# Single edits to a nanobody against the antitoxin HicB

A tryptophan on a helix of HicB, the antitoxin of a bacterial toxin–antitoxin pair, is the most distinctive residue of this target site. Valine and leucine flank it, an acidic loop follows it, and nearby strands offer backbone groups for hydrogen bonding.

Target sequence: MKTSQMPRTLHARAYRDTGKWWTIEIPELTSTGPNGSTIIAIGGAVALKDVDQAARDLAAVWLDVDNDEITVEVTVELPEAAATMWAEANENEEHSREAAAAAARLRREAVQTLKKSGLTQADVARALGLSAQRISQLSH

Starting nanobody sequence: EVQLVESGGGLVQPGRSLTLSCAASGFSSDIQASGWYRQAPGKQRELVAAISRRGTYYADSVKGRFTISRDNAKNSIYLQMNSLRPEDTALYYCAAIERSTQREYWGQGTQVTVSS

All structures here are predicted, and every binding outcome is inferred from them without measurement. Residues are numbered sequentially along each chain, with no antibody numbering scheme.

In the starting model, the binder's CDR1 meets target Trp62 and Leu63, while CDR2 runs along the helix at Val61 and reaches the loop from Asp64 to Asp66. CDR3 touches target Ser31, Thr32, Trp62 and Asp64. Each round makes one edit to the best design so far.

1. After Y57S, the predicted affinity for the target is far lower than that of the starting design. Binder Tyr57, in CDR2, lies against target Gly43, Asp57, Leu58 and Val61 and hydrogen-bonds to the backbone of Gly44. The serine variant cannot be placed reliably on the target. Serine keeps a hydroxyl, but probably lacks the reach and surface to bridge strand and helix.

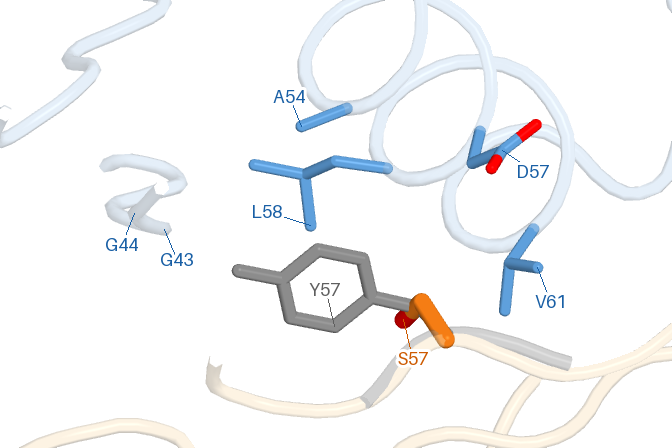
Y57S laid onto the earlier design's pose, with the old side chain gray, the new one orange, and target residues including Gly44, Leu58 and Val61 blue. Only one of the repeated predictions is pictured each time, with dashes for its possible hydrogen bonds; only those that persist from model to model count as bonds in the text.

2. The R54Y variant's predicted binding underperforms the best design so far, still the starting design. Binder Arg54, in CDR2, rests on target Asp64 and Val65 and forms a salt bridge with Asp66. With tyrosine, no dependable binding mode emerges. A rigid, neutral ring seems a poor substitute for a flexible cation beside this acidic loop.

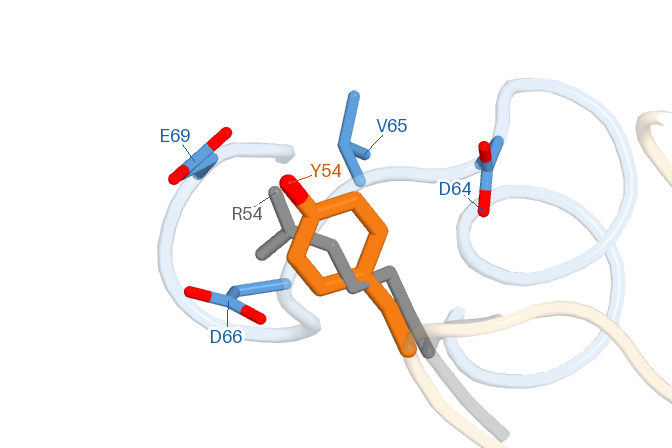
R54Y with target Asp64, Val65, Asp66 and Glu69.

3. If E104R is tested, it is expected to come out far behind the starting design. Binder Glu104, in CDR3, touches and hydrogen-bonds to target Ser31 and pairs backbone to backbone with Thr32. The arginine variant's placement is uncertain. Arginine could in principle keep the backbone bond, so its greater length or reversed charge is the likelier problem.

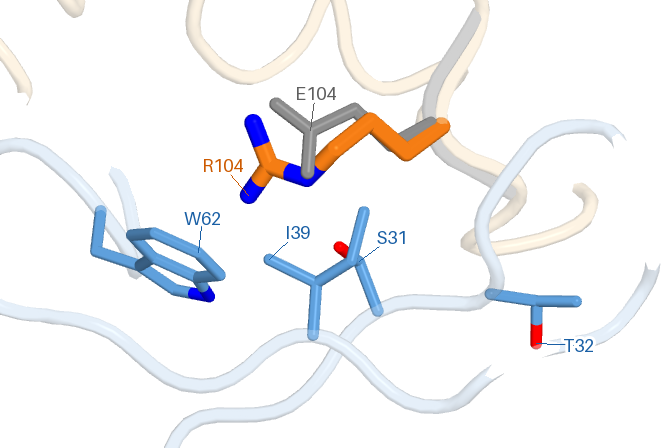
E104R laid onto the earlier design's pose, with target Ser31, Thr32, Ile39 and Trp62.

4. After R54K, the computed affinity is higher, and the edit is carried forward. Binder Lys54 keeps arginine's contacts with target Asp64 and Val65 and the salt bridge to Asp66. It adds packing against Asp66 and a hydrogen bond from its own backbone to Asp64, while binder Arg103 comes to rest on target Thr32. Lysine may fit the loop more closely while preserving the charge that tyrosine lacks.

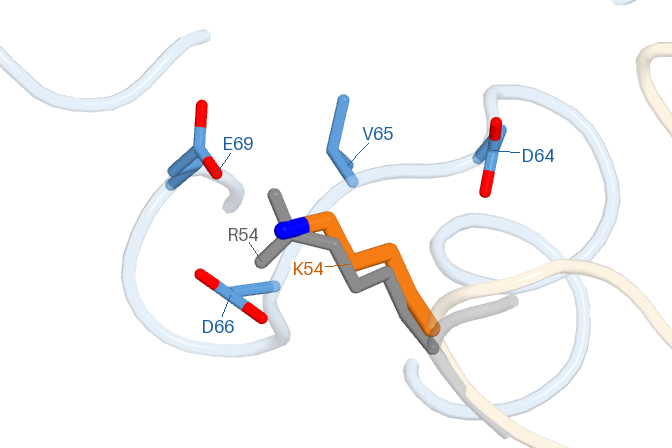
R54K with target Asp64, Val65, Asp66 and Glu69.

5. The A33Y variant's modelled binding outperforms the best design so far, and the edit is kept alongside R54K. Binder Ala33, in CDR1, touches only target Trp62, whereas Tyr33 covers both Val61 and Trp62. Binder Ala50 also gains contact with target Val61. The aromatic ring plausibly buries a nonpolar part of the helix that a methyl group cannot reach.

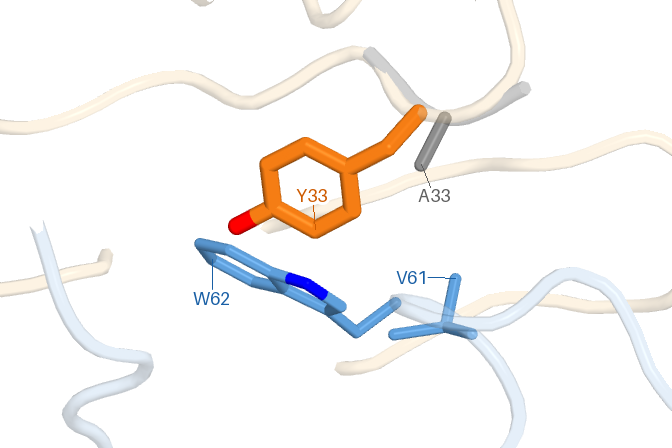
A33Y with target Val61 and Trp62.

6. If Y33T is tested, it is predicted to fall far behind the best design so far, A33Y/R54K. The edit removes the binder's ring from target Val61 and Trp62, and the model finds no convincing arrangement of the complex. Size is unlikely to be the whole reason, since the smaller alanine does support a defined interface. Threonine's branching or its hydroxyl near the backbone may also fit badly.

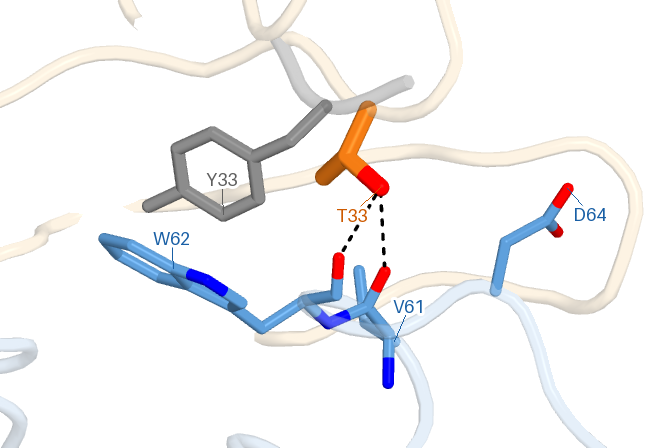
Y33T with target Val61, Trp62 and Asp64.

7. After Y57A, the predicted affinity is far lower. In the best design so far, binder Tyr57 hydrogen-bonds to the backbone of target Gly44 and lies on Asp57, Leu58 and Val61. Alanine has neither ring nor hydroxyl, and the variant has no well-defined position on the target. Because both features go together, their contributions cannot be separated.

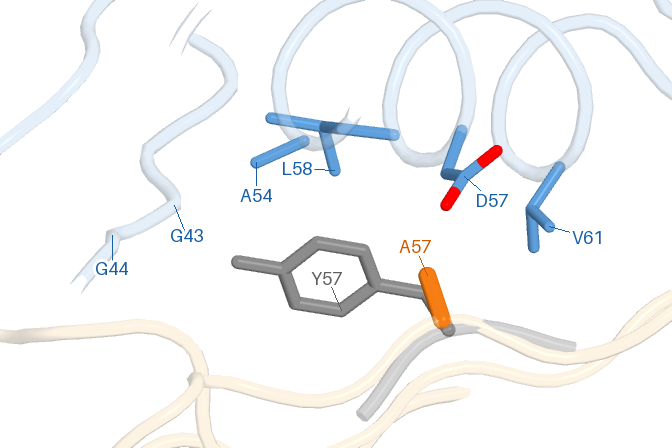
Y57A with target Gly44, Asp57, Leu58 and Val61.

8. The S52K variant's computed binding underperforms the best design so far by a wide margin. Binder Ser52, in CDR2, nestles against target Val61 and Asp64, hydrogen-bonding to the valine's backbone and to the aspartate. The lysine variant yields no trustworthy complex. A cation near Asp64 looks attractive, but this close approach probably leaves no room for a long side chain.

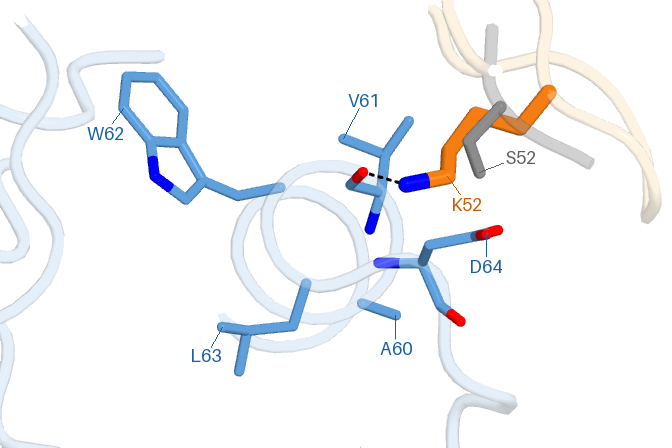
S52K with target Ala60, Val61, Trp62, Leu63 and Asp64.

9. If Y57N is tested, it is expected to finish far behind the best design so far. Binder Tyr57 links the backbone of target Gly44 to the helix around Leu58 and Val61, and with asparagine the binder's position becomes uncertain. Asparagine can form hydrogen bonds but, like serine and alanine, is short and has no ring. Polarity alone apparently cannot replace tyrosine here.

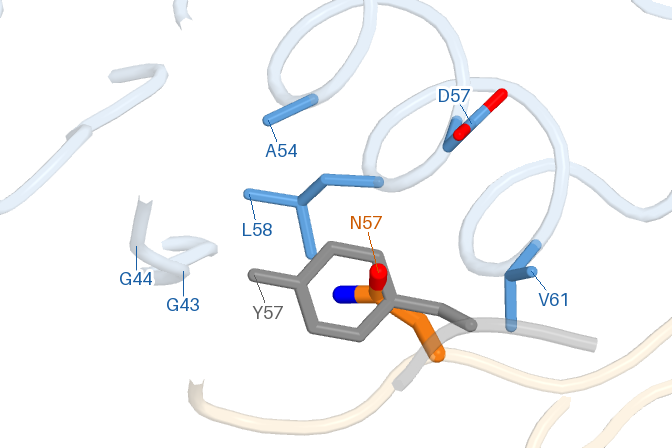
Y57N with target Gly44, Asp57, Leu58 and Val61.

10. After G55S, the modelled affinity is higher, making A33Y/R54K/G55S the best design so far. Binder Gly55, in CDR2, only grazes target Val61. Ser55 sits against Ala60 and Val61 and hydrogen-bonds to the backbone of Val65, where the target's helix gives way to the loop. Binder Lys54 loses its salt bridge with target Asp66, though in this design it pairs with Glu69. The serine's new contacts appear to outweigh any cost of that shift.

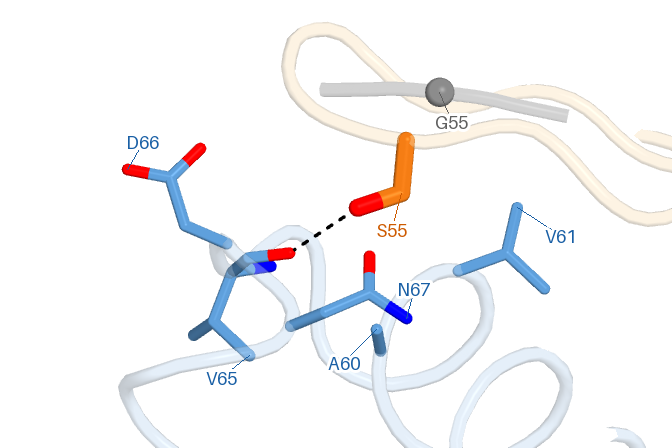
G55S with target Ala60, Val61, Val65 and Asp66.

11. The Y33R variant's predicted binding falls far short of the best design so far. Like tyrosine, binder Arg33 contacts target Val61 and Trp62, and it adds a hydrogen bond to the Trp62 backbone. Binder Trp106 also gains contact with target Ile39. However, the binder loses the bond from its Ser52 to the target's Val61 backbone, along with the packing of its Ile97 on Trp62 and its Arg103 on Thr32. A charge on this nonpolar patch may unsettle the neighboring interface.

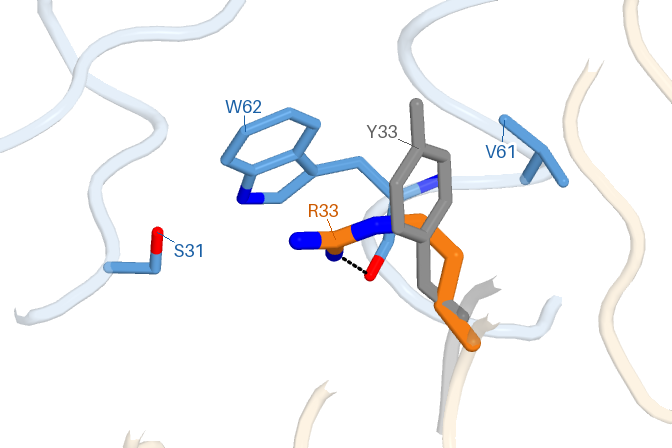
Y33R with target Ser31, Val61 and Trp62.

12. If R99F is tested, it is predicted to come out far behind the best design so far. Binder Arg99, in CDR3, forms a salt bridge with target Asp64, whereas Phe99 makes no consistent contact with the target. Binder Arg103 also loses its contact with target Thr32. The value of this position probably lies in charge pairing, which a hydrophobic ring cannot supply.

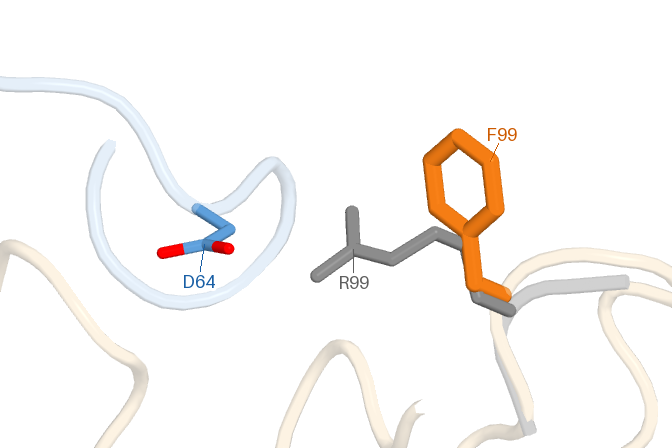
R99F with target Asp64.

13. After Q32K, the computed affinity is about the same, and the best design so far keeps its glutamine. Binder Gln32, in CDR1, hydrogen-bonds to the backbone of target Trp62, and Lys32 does likewise. The added charge forms no salt bridge, which fits an exchange that brings neither gain nor loss.

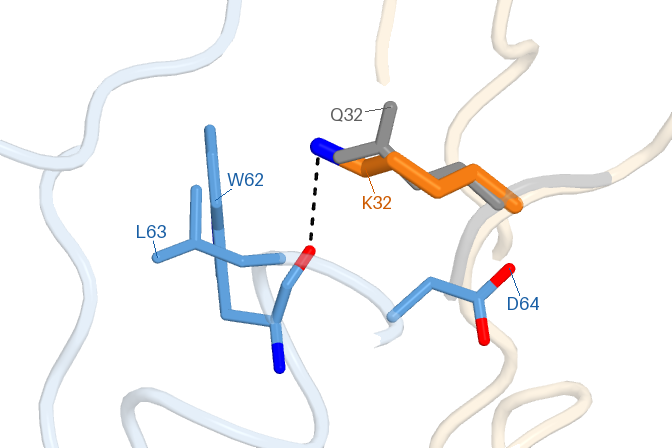
Q32K with target Trp62, Leu63 and Asp64.

14. The S55V variant's modelled binding greatly underperforms the best design so far. Binder Val55 still lies against target Ala60 and Val61, but serine's hydrogen bond to the Val65 backbone is gone. Glycine also lacks that bond, suggesting that it accounts for much of serine's advantage. A branched side chain may additionally strain this part of CDR2.

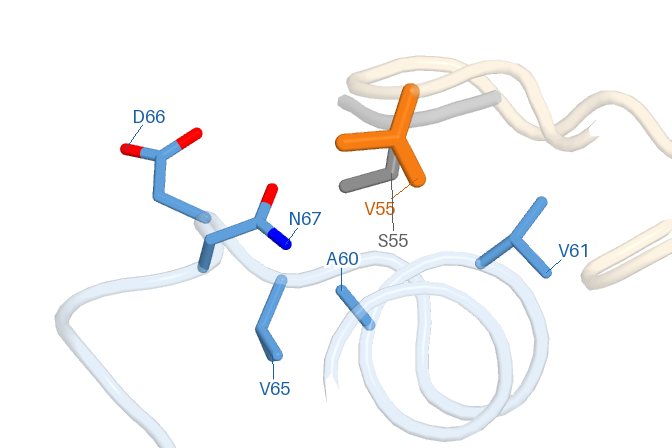
S55V with target Ala60, Val61 and Val65.

15. If I51Y is tested, it is expected to trail the best design so far by a large margin. Binder Ile51, in CDR2, makes only glancing contact with target Val61, and the same holds for Tyr51. The contacts do not explain this result. One possibility is that the larger ring disturbs the nanobody's own packing beneath CDR2.

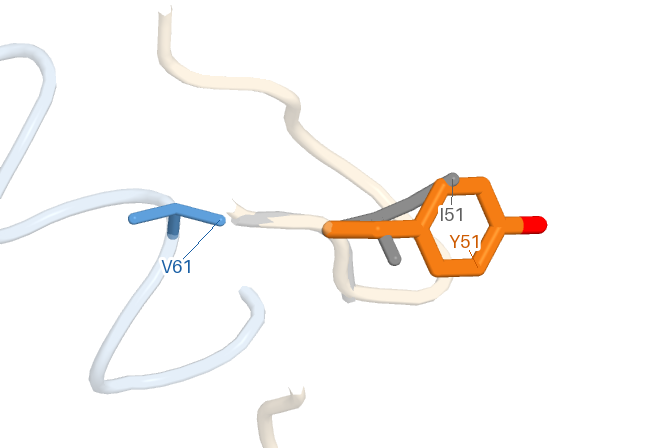
I51Y with target Val61.

16. After S52K, now made with Ser55 present, the predicted affinity is again far lower. Binder Ser52 still touches target Val61 and Asp64 and hydrogen-bonds to each, and lysine again leaves the complex without a reliable arrangement. The agreement with round 8 suggests that space here is tight whether binder position 55 holds glycine or serine.

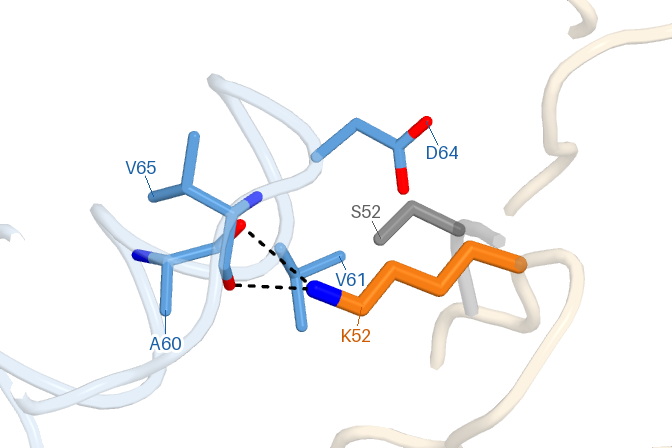
S52K with target Ala60, Val61, Asp64 and Val65.

17. The I97K variant's computed binding underperforms the best design so far. Binder Ile97, in CDR3, lies against target Ser31 and Trp62. Lys97 stays on Ser31 and hydrogen-bonds to it and to the Thr30 backbone, but leaves Trp62. Binder Tyr33 gains a hydrogen bond to target Ser31, while binder Ser52 loses its bond to the target's Val61 backbone and binder Glu104 its contact with target Ile39. The new polar contacts apparently do not make up for these losses.

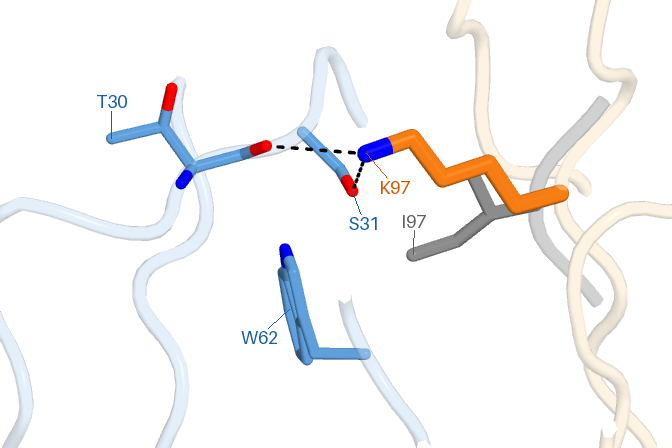
I97K with target Thr30, Ser31 and Trp62.

The best design overall is A33Y/R54K/G55S, from round 10, and it is predicted to bind far better than the starting design, with a confidently modelled interface.

Final nanobody sequence: EVQLVESGGGLVQPGRSLTLSCAASGFSSDIQYSGWYRQAPGKQRELVAAISRKSTYYADSVKGRFTISRDNAKNSIYLQMNSLRPEDTALYYCAAIERSTQREYWGQGTQVTVSS

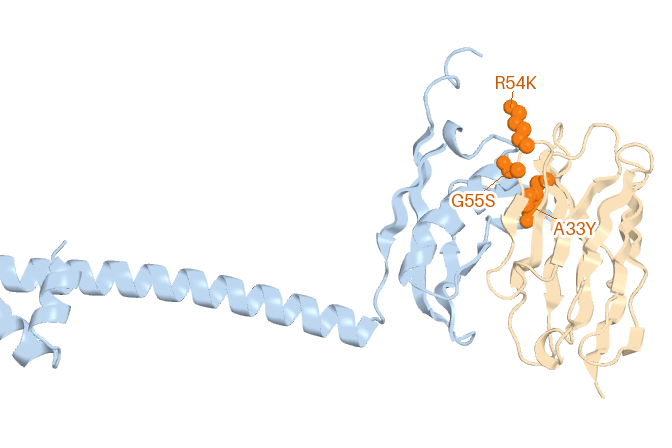
The whole final complex, with the target pale blue, the binder pale orange and the side chains of A33Y/R54K/G55S as orange spheres.

The predictions favor a binder that covers the nonpolar part of the HicB helix with aromatic and aliphatic side chains. Binder Tyr33 spans target Val61 and Trp62, binder Ile97 also meets the tryptophan, and binder Tyr57 lies on target Leu58 and Val61 while reaching the Gly44 backbone. Where the helix ends, the models prefer small hydroxyl-bearing residues, binder Ser52 and Ser55, which approach closely enough to bond to the target's backbone. Near the acidic loop they favor flexible cations, with lysine ahead of arginine at binder position 54 and Arg99 paired with target Asp64. Binder Glu104 holds CDR3 against the target strand at Ser31 and Thr32, and binder position 32 accepts either glutamine or lysine.

On the binder, the predictions argue against short side chains at 57, threonine at 33, valine at 55, and the aromatic replacements tried at 51, 54 and 99. They also disfavor long cations at 33, 52, 97 and 104. Despite the acidic loop, positive charge is favored only where it has both room and a carboxylate partner, and extra hydrogen bonds are not expected to repay lost packing on target Trp62.